The binder covers a mixed surface on a bacterial BrnT family toxin: strands bearing aromatic and aliphatic side chains, bordered by helices and loops that carry many charged and polar groups. The binder is an antibody Fv, and residues are numbered sequentially along each chain shown.

Target sequence: MILFEWDKAKAETNRRKHGITFEESTTVFDDAYAVFREDRVIDGELRWHVIGVASNMTVLLVAHTLRDPSVGPDEVIRIISARVATRKEKILYDENRTKDLG

Starting design: VH: QVQLQQSGPRLVRPSQTLSLTCAISGDSVDSSGSQWSWIRQSPSRGLEWLGRTFYHMGWENDYAVSVKSRITVNPDTSRNQFTLQLNSVTPEDTALYYCARVKRSLYSDNNFYLDYWGQGTLVTVSS VL: QSALTQPASVSGSPGQSITISCTGTSSDVGDDLVVNWYQQHPDKAPKVLLFEGYRMISGVSSRFSGSKSGNTASLTISGLQAEDQADYHCSSVTTRRTMVFGGGTKLTVL

A model of the two together, with the target as the first chain:
Amino acid sequence: MILFEWDKAKAETNRRKHGITFEESTTVFDDAYAVFREDRVIDGELRWHVIGVASNMTVLLVAHTLRDPSVGPDEVIRIISARVATRKEKILYDENRTKDLG
Amino acid sequence: QVQLQQSGPRLVRPSQTLSLTCAISGDSVDSSGSQWSWIRQSPSRGLEWLGRTFYHMGWENDYAVSVKSRITVNPDTSRNQFTLQLNSVTPEDTALYYCARVKRSLYSDNNFYLDYWGQGTLVTVSS
Amino acid sequence: QSALTQPASVSGSPGQSITISCTGTSSDVGDDLVVNWYQQHPDKAPKVLLFEGYRMISGVSSRFSGSKSGNTASLTISGLQAEDQADYHCSSVTTRRTMVFGGGTKLTVL
Repeated sequence: MILFEWDKAKAETNRRKHGITFEESTTVFDDAYAVFREDRVIDGELRWHVIGVASNMTVLLVAHTLRDPSVGPDEVIRIISARVATRKEKILYDENRTKDLG
Repeated sequence: QVQLQQSGPRLVRPSQTLSLTCAISGDSVDSSGSQWSWIRQSPSRGLEWLGRTFYHMGWENDYAVSVKSRITVNPDTSRNQFTLQLNSVTPEDTALYYCARVKRSLYSDNNFYLDYWGQGTLVTVSS
Repeated sequence: QSALTQPASVSGSPGQSITISCTGTSSDVGDDLVVNWYQQHPDKAPKVLLFEGYRMISGVSSRFSGSKSGNTASLTISGLQAEDQADYHCSSVTTRRTMVFGGGTKLTVL
């Protein structure tokens, strides 16, 4: 099971700055064509970016971390930030969606 | 707890259509985080993935190249199930058929795995 | 024809460690091979053991582990037990988004 968590203060800051709620951003993880990329390691924890389509049809970039499942039975994704994808990021998503799908 | 229950005929004549059904409990066929697949197994070919269907902003399908011209996988939201149709079968289509739930791998682009499987249906294609 | 090659059989004695390989034989599965591993007992459906090469499904024994080097992924079973006797399959996703399986490996526990 995938569970989501986040810092409430960061979620509110993100909503004011980017117009995106963290609740909305979790739907990107259901996108079959989502593109995952490593960002950086901070305090021994790998941060990821995911680019995908949210339920409201907007292409988002969501920064997150994933708790190592070897520690517990469930996957826990901690949302760090969420914003509308840039044009270059949308191109990366579109290329992934269409490559060799025949 | 997700469970997949298969049904369908076990004998099909050559040139006819093989049709199988997979009923889902513990999940929804139109759940955006889940995809639905058919696999078959034979002694000569081992496990062979046939295709999948899934809902994300509409229904989408992916099919194995070897069967793409003959296969259809259809969801049925009203009965919470999905079906396999394989047209123009030959004895080479004789196999043990499985349905399975597909989950996306979070660490790899375009990778997926099959976490719940149906019980299997042995289908014989013979005159 | 499979883009993934496994040995047909492997055997070991109780308490030993054994390794089952899965080698990509086609550029279609990429140079950085990522596989999933399935266990299948006789007359049963396969059951996923590991995904993304090394991540365990909940309830899978820590005796099972995965690794990779280049185009070869490996499943290692330590402390071999009688119930480990089964067929083992690797799978991967091609660059065309199709799933492929290896030919399977029969593990015999002597």

All structures and binding changes here are computed, not measured.

## Mutant 1: CDR-H3 and CDR-L2

After heavy-chain Asn110→Gln + light-chain Arg55→Val + light-chain Ser58→Ile, modelled binding falls far below that of the starting design, which remains the current lead. In the lead, heavy-chain Asn110 hydrogen-bonds to target Asn96, light-chain Arg55 meets target Pro69 and forms a salt bridge with Glu75, and light-chain Ser58 grazes target Pro73. Valine cannot make that bridge, but the mutant has no reliable pose, so the cause stays open.

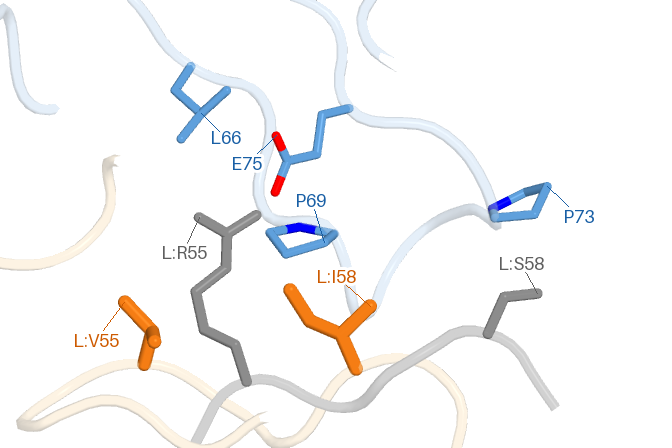
Light-chain Arg55→Val + Ser58→Ile overlaid on the lead's pose near target Pro69, Pro73 and Glu75, with old side chains gray, new ones orange and target residues blue. These views use one predicted model apiece and draw its polar contacts as dashes; the text goes by what most predictions agree on, which may be fewer bonds.

## Mutant 2: CDR-H3 and CDR-L3

When heavy-chain Arg104→Phe + heavy-chain Tyr107→Leu + light-chain Arg96→Gln is modelled, the complex is greatly destabilized and its geometry is uncertain. In the lead, heavy-chain Arg104 hydrogen-bonds to the target backbone at Ala32 and Ala34, which a phenyl ring cannot do. The other replacements may disturb the contacts of heavy-chain Tyr107 with target Trp48 and Leu66, and of light-chain Arg96 with target Asp100.

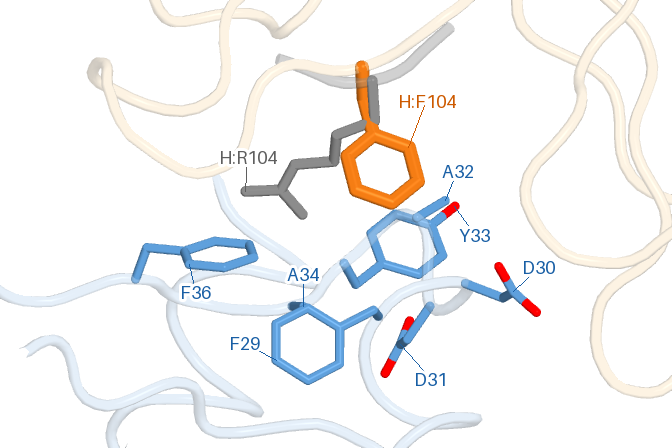
Heavy-chain Arg104→Phe overlaid on the lead's pose beside target Ala32, Ala34 and Phe36.

## Mutant 3: CDR-H1

For heavy-chain Gly33→Asn, the predicted verdict is a severely impaired binder. The glycine only brushes target Asp30, and the mutant cannot be placed reliably, so contacts do not explain the loss. The loop may need glycine's small size or backbone freedom.

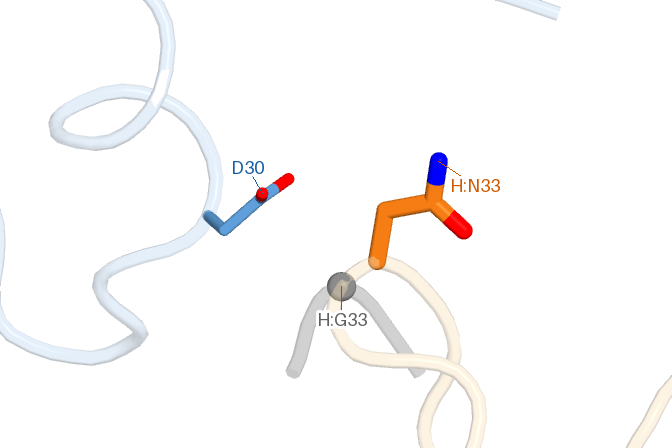
Heavy-chain Gly33→Asn beside target Asp30.

## Mutant 4: CDR-H2 and CDR-H3

Under heavy-chain Met57→Phe + Arg104→Met + Asn110→Ser, predicted affinity drops sharply, and no dependable structure emerges. The lead's Met57 rests on target Val53 and Met57, a nonpolar patch that could accept phenylalanine. Methionine at 104 gives up arginine's hydrogen-bond donors, and serine may fall short of target Asn96, but these effects cannot be separated.

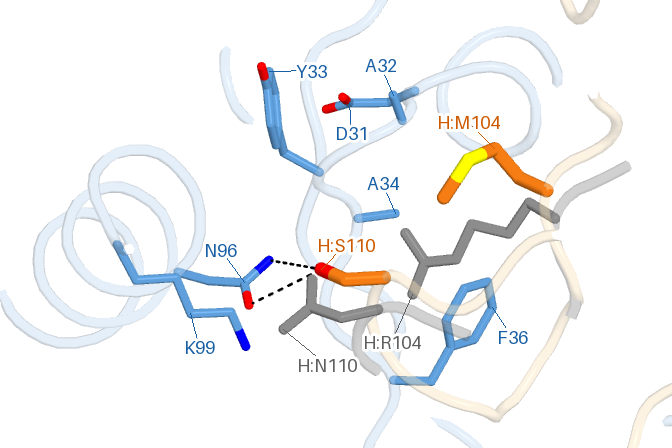
Heavy-chain Arg104→Met + Asn110→Ser with target Ala32, Ala34, Phe36 and Asn96.

## Mutant 5: CDR-L3

Light-chain Arg97→Leu is expected to weaken the complex. Arginine lies against target Tyr33 and hydrogen-bonds to the backbone of target Asn96, while the shorter, nonpolar leucine does neither. Heavy-chain Glu60 also loses its hold on target Tyr33, and a new bond to that tyrosine from heavy-chain Asp62 apparently does not compensate.

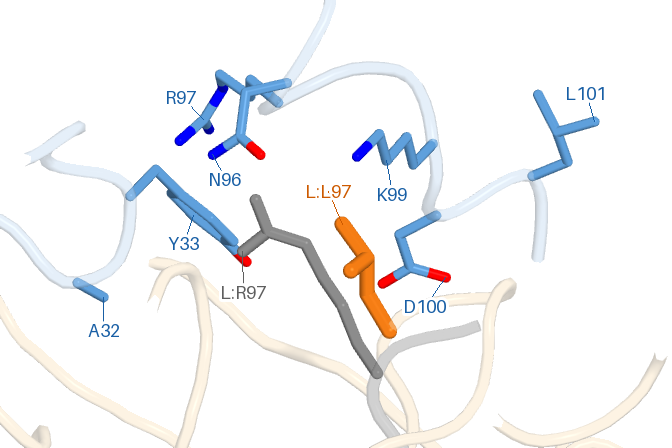
Light-chain Arg97→Leu among target Tyr33, Asn96, Arg97 and Asp100.

## Mutant 6: The heavy-chain CDRs

Swap in heavy-chain Ser32→Lys + Glu60→Ile + Asn110→Leu and the model gives a much weaker binder with no trustworthy pose. In the lead, these residues hydrogen-bond to target Asp30, Tyr33 and Asn96 respectively, and the glutamate pairs with target Arg97. Isoleucine and leucine cannot supply such polar links, which probably contributes.

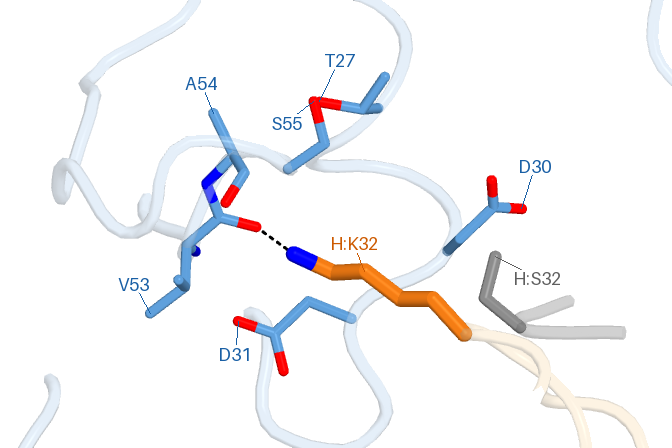
Heavy-chain Ser32→Lys near target Asp30 and Asp31.

## Mutant 7: CDR-H3 and CDR-L2

After heavy-chain Leu106→Pro + heavy-chain Asp109→Ile + light-chain Ser58→Lys, computed binding moves steeply downward and the pose is unresolved. The lead's Leu106 touches target Ile2, while its Asp109 contacts target Val35, the Phe36 backbone and the charge of Arg37. Proline may distort the loop, and isoleucine removes the salt bridge. The effect of lysine near target Pro73 is unclear.

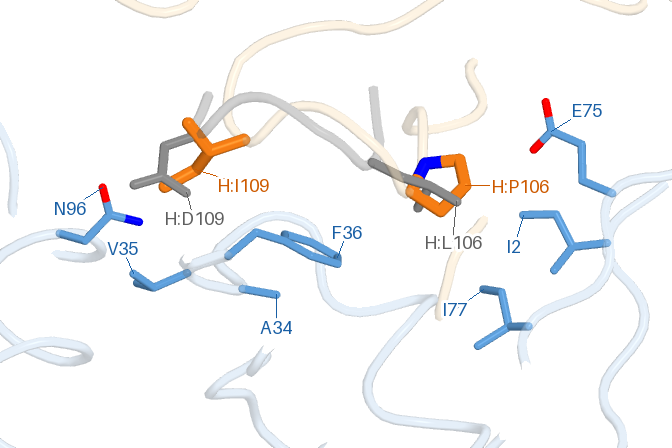
Heavy-chain Leu106→Pro + Asp109→Ile with target Ile2, Val35 and Phe36.

## Mutant 8: CDR-L3

When light-chain Thr95→Val is modelled, the complex is greatly stabilized, and this mutant becomes the current lead. Both side chains only skim target Lys99 and Asp100, so direct contacts do not explain the gain. Exchanging a hydroxyl for a methyl may act indirectly: light-chain Arg97 gains a salt bridge to target Asp100 and heavy-chain Leu106 reaches target Ile77, although light-chain Arg55 loses its bridge to target Glu75.

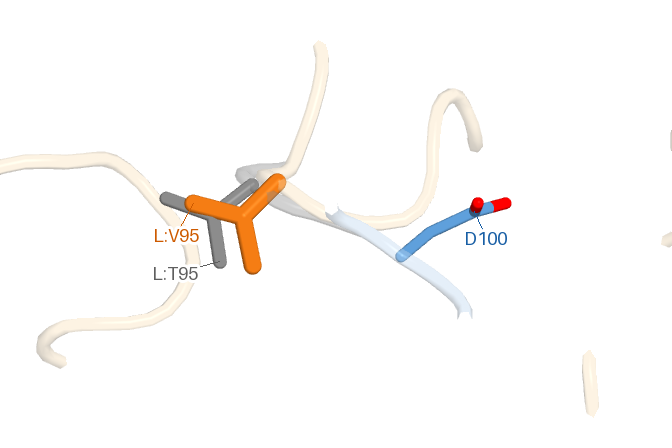
Light-chain Thr95→Val beside target Asp100.

## Mutant 9: CDR-H3 and CDR-L3

For heavy-chain Tyr107→Asn + heavy-chain Asp109→Asn + light-chain Arg97→Leu, the computed verdict is a badly impaired binder. Both asparagines keep their predecessors' packing partners, but the neutral residues at heavy-chain 109 and light-chain 97 forfeit salt bridges to target Arg37 and Asp100. The pose shifts, and heavy-chain His56 loses hydrogen bonds to target Asp31 and Tyr93. The leucine, already unfavorable alone, probably accounts for part of the drop.

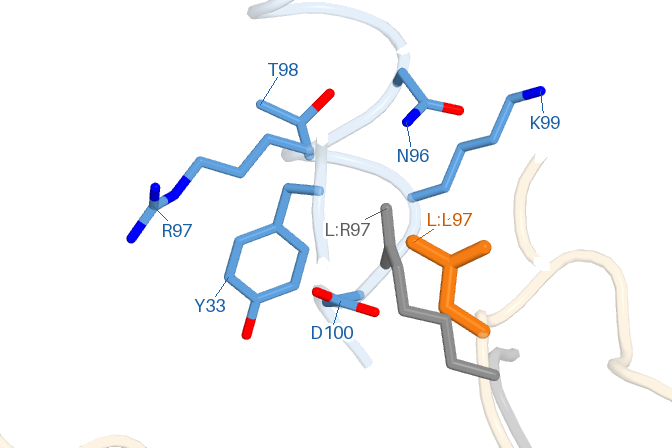
Light-chain Arg97→Leu near target Tyr33, Asn96 and Asp100.

## Mutant 10: CDR-H2 and CDR-L3

Under heavy-chain His56→Phe + heavy-chain Met57→Ile + light-chain Val95→Gln, predicted affinity goes down steeply. Phenylalanine sits against target Asp30, Asp31 and Val53 but cannot reproduce histidine's hydrogen bonds to target Asp31 and Tyr93. Isoleucine adds contact with target Val53, and glutamine stays peripheral. A nonpolar ring against two carboxylates is a plausible cost, though it is not tested alone.

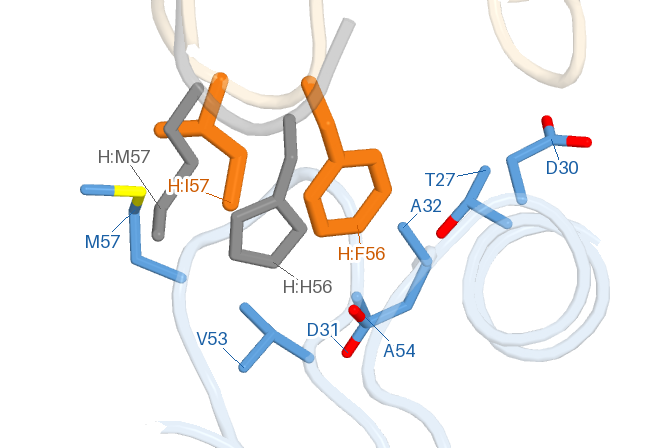
Heavy-chain His56→Phe + Met57→Ile with target Asp30, Asp31, Val53 and Met57.

## Mutant 11: CDR-H3

Heavy-chain Tyr107→Trp is expected to leave the complex about as stable as before, so the current lead stays. The larger ring keeps target Trp48 and Leu66 and extends to Asp68, while heavy-chain Leu106 loses contact with target Phe36. The site seems to accept either aromatic residue.

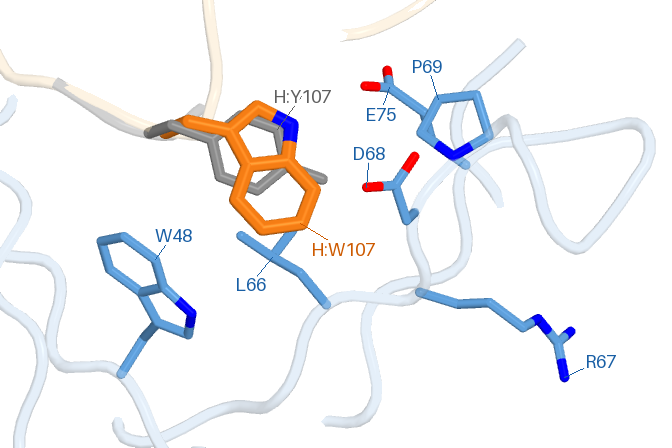
Heavy-chain Tyr107→Trp against target Trp48, Leu66 and Asp68.

## Mutant 12: CDR-H2, CDR-H3 and CDR-L3

Swap in heavy-chain Met57→Phe + heavy-chain Tyr107→Trp + light-chain Val95→Thr and the binder is predicted to end up stronger, so all three carry forward. Where methionine touches only target Met57, phenylalanine also covers target Val53 and Ser55. Tryptophan again reaches target Asp68, and the restored threonine hardly meets the target. Fuller coverage of the nonpolar patch may help, but the phenylalanine is not tested alone, so the gain belongs to the combination.

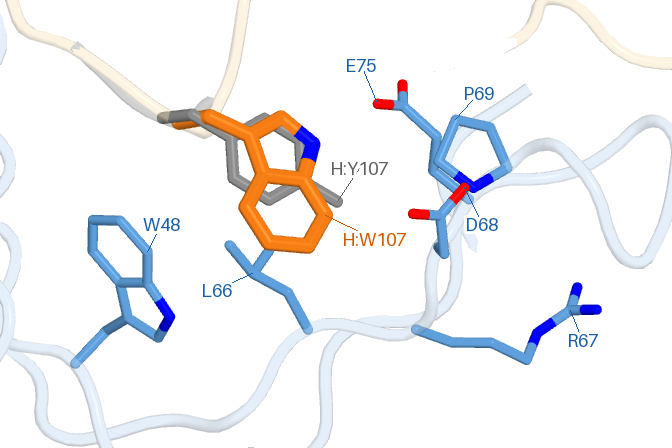
Heavy-chain Tyr107→Trp with target Trp48, Leu66, Arg67 and Asp68.

## Mutant 13: CDR-H3

Per the model, binding after heavy-chain Ser108→Phe moves far below the current lead. Serine lightly touches target Phe36, whereas phenylalanine finds no lasting partner. Heavy-chain Leu106 loses target Leu66 and Ile77, and heavy-chain Lys103 cedes its salt bridge with target Glu75 to light-chain Arg55. The bulky ring may be displacing its neighbors in the loop.

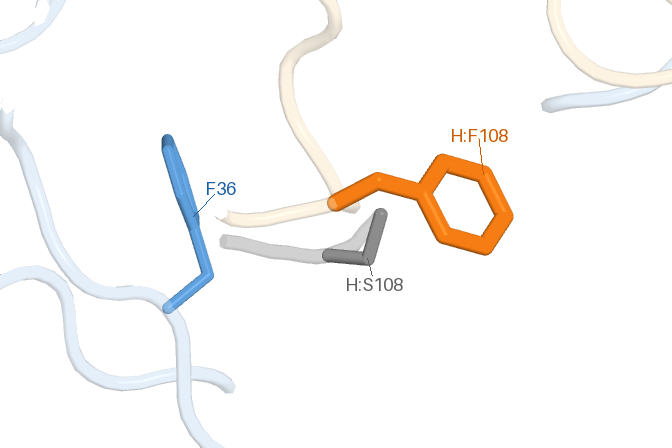
Heavy-chain Ser108→Phe near target Phe36.

## Mutant 14: CDR-H2

When heavy-chain Phe54→Met is modelled, the complex is destabilized. Phenylalanine covers target Ala32 and Tyr33, but methionine keeps only the tyrosine. Nearby, heavy-chain His56 trades its hydrogen bonds to target Asp31 and Tyr93 for one to the target backbone at Val53, suggesting that the rigid ring helps position this loop.

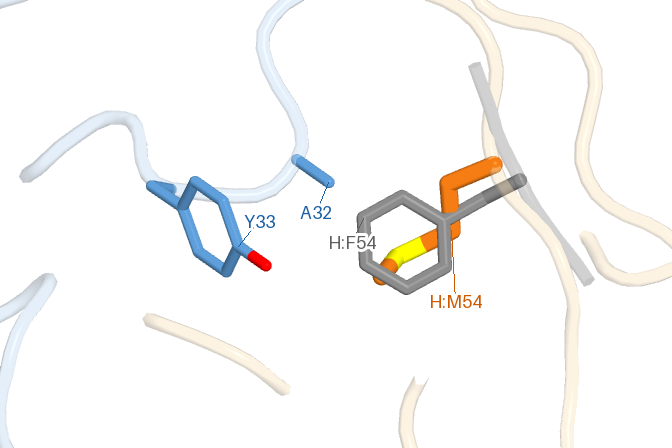
Heavy-chain Phe54→Met beside target Ala32 and Tyr33.

## Mutant 15: CDR-H3 and CDR-L3

For heavy-chain Trp107→Tyr + heavy-chain Asn110→Arg + light-chain Thr95→Asp, the predicted verdict is a much poorer binder. Tyrosine keeps target Trp48 and Leu66 and matches tryptophan in mutant 11, making it an unlikely cause. Arginine loses the hydrogen bond to target Asn96 without finding another partner, and aspartate puts negative charge in the vicinity of target Asp100. Either could contribute.

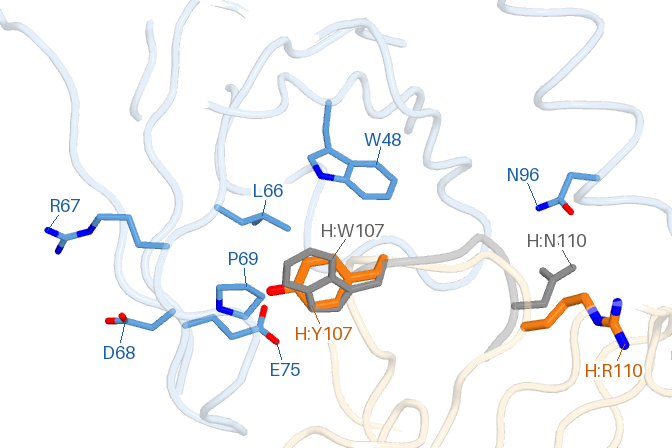
Heavy-chain Trp107→Tyr + Asn110→Arg with target Trp48, Leu66 and Asn96.

## Mutant 16: CDR-H3 and CDR-L2

Under heavy-chain Arg104→Lys + heavy-chain Asp109→Ser + light-chain Met56→Arg, predicted affinity goes up, and this mutant becomes the current lead. Lysine keeps the positive charge but bonds to the target backbone at Phe29 instead of Asp31, Ala32 and Ala34. Serine retains the bond to the backbone of target Phe36, giving up Val35 and the Arg37 salt bridge. Light-chain position 56 loses target Ser70 and gains no stable partner. These contacts do not explain the gain, and no single replacement can be credited.

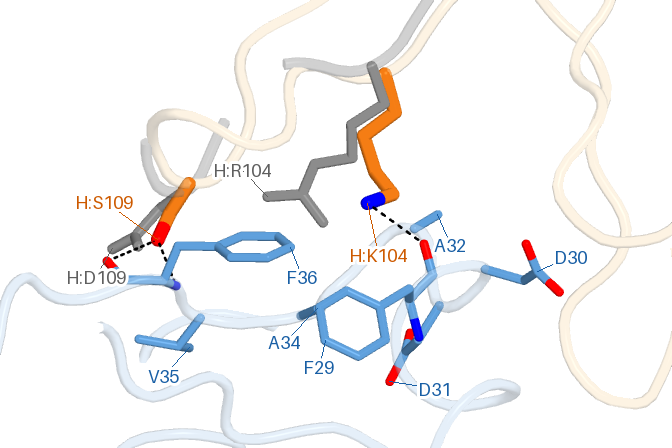
Heavy-chain Arg104→Lys + Asp109→Ser with target Phe29, Asp31, Ala32 and Phe36.

## The resulting design

Mutant 16 is the best overall and is predicted to bind far better than the start. It carries heavy-chain Met57→Phe + Arg104→Lys + Tyr107→Trp + Asp109→Ser and light-chain Met56→Arg.

Final sequence: VH: QVQLQQSGPRLVRPSQTLSLTCAISGDSVDSSGSQWSWIRQSPSRGLEWLGRTFYHFGWENDYAVSVKSRITVNPDTSRNQFTLQLNSVTPEDTALYYCARVKKSLWSSNNFYLDYWGQGTLVTVSS VL: QSALTQPASVSGSPGQSITISCTGTSSDVGDDLVVNWYQQHPDKAPKVLLFEGYRRISGVSSRFSGSKSGNTASLTISGLQAEDQADYHCSSVTTRRTMVFGGGTKLTVL

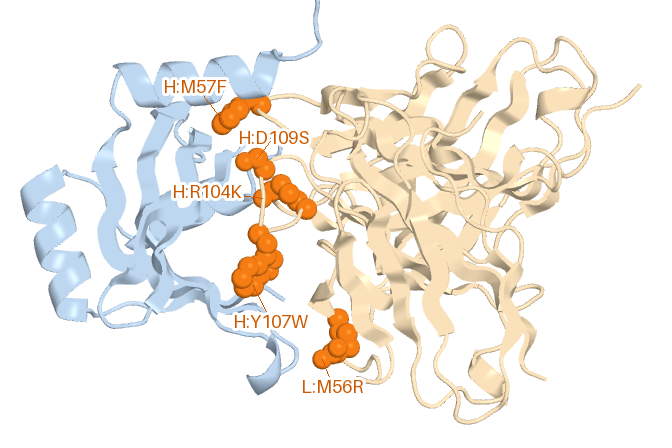
The final complex, with the target pale blue, the binder pale orange and side chains that differ from the start as orange spheres.

## What this target wants

The predictions favor nonpolar packing flanked by well-placed hydrogen bonds. On the heavy chain, Phe54 covers target Ala32 and Tyr33, and Phe57 covers target Val53 and Met57. Heavy-chain Leu106 nestles among target Ile2, Phe36, Leu66 and Ile77, while tyrosine or tryptophan at 107 meets target Trp48 and Leu66.

The favored heavy-chain polar residues are Ser32 for target Asp30, His56 for target Asp31 and Tyr93, Glu60 for target Tyr33 and Arg97, and Asn110 for target Asn96. The target's backbone takes bonds from a positive side chain at heavy-chain 104, serine or aspartate at heavy-chain 109, and light-chain Arg97. Of these polar positions, only that arginine is tested alone.

The predictions argue against enlarging heavy-chain Gly33 or Ser108, despite their slight contact with the target, against removing the ring at heavy-chain 54, and against trading hydrogen-bonding side chains at the heart of the interface for nonpolar ones.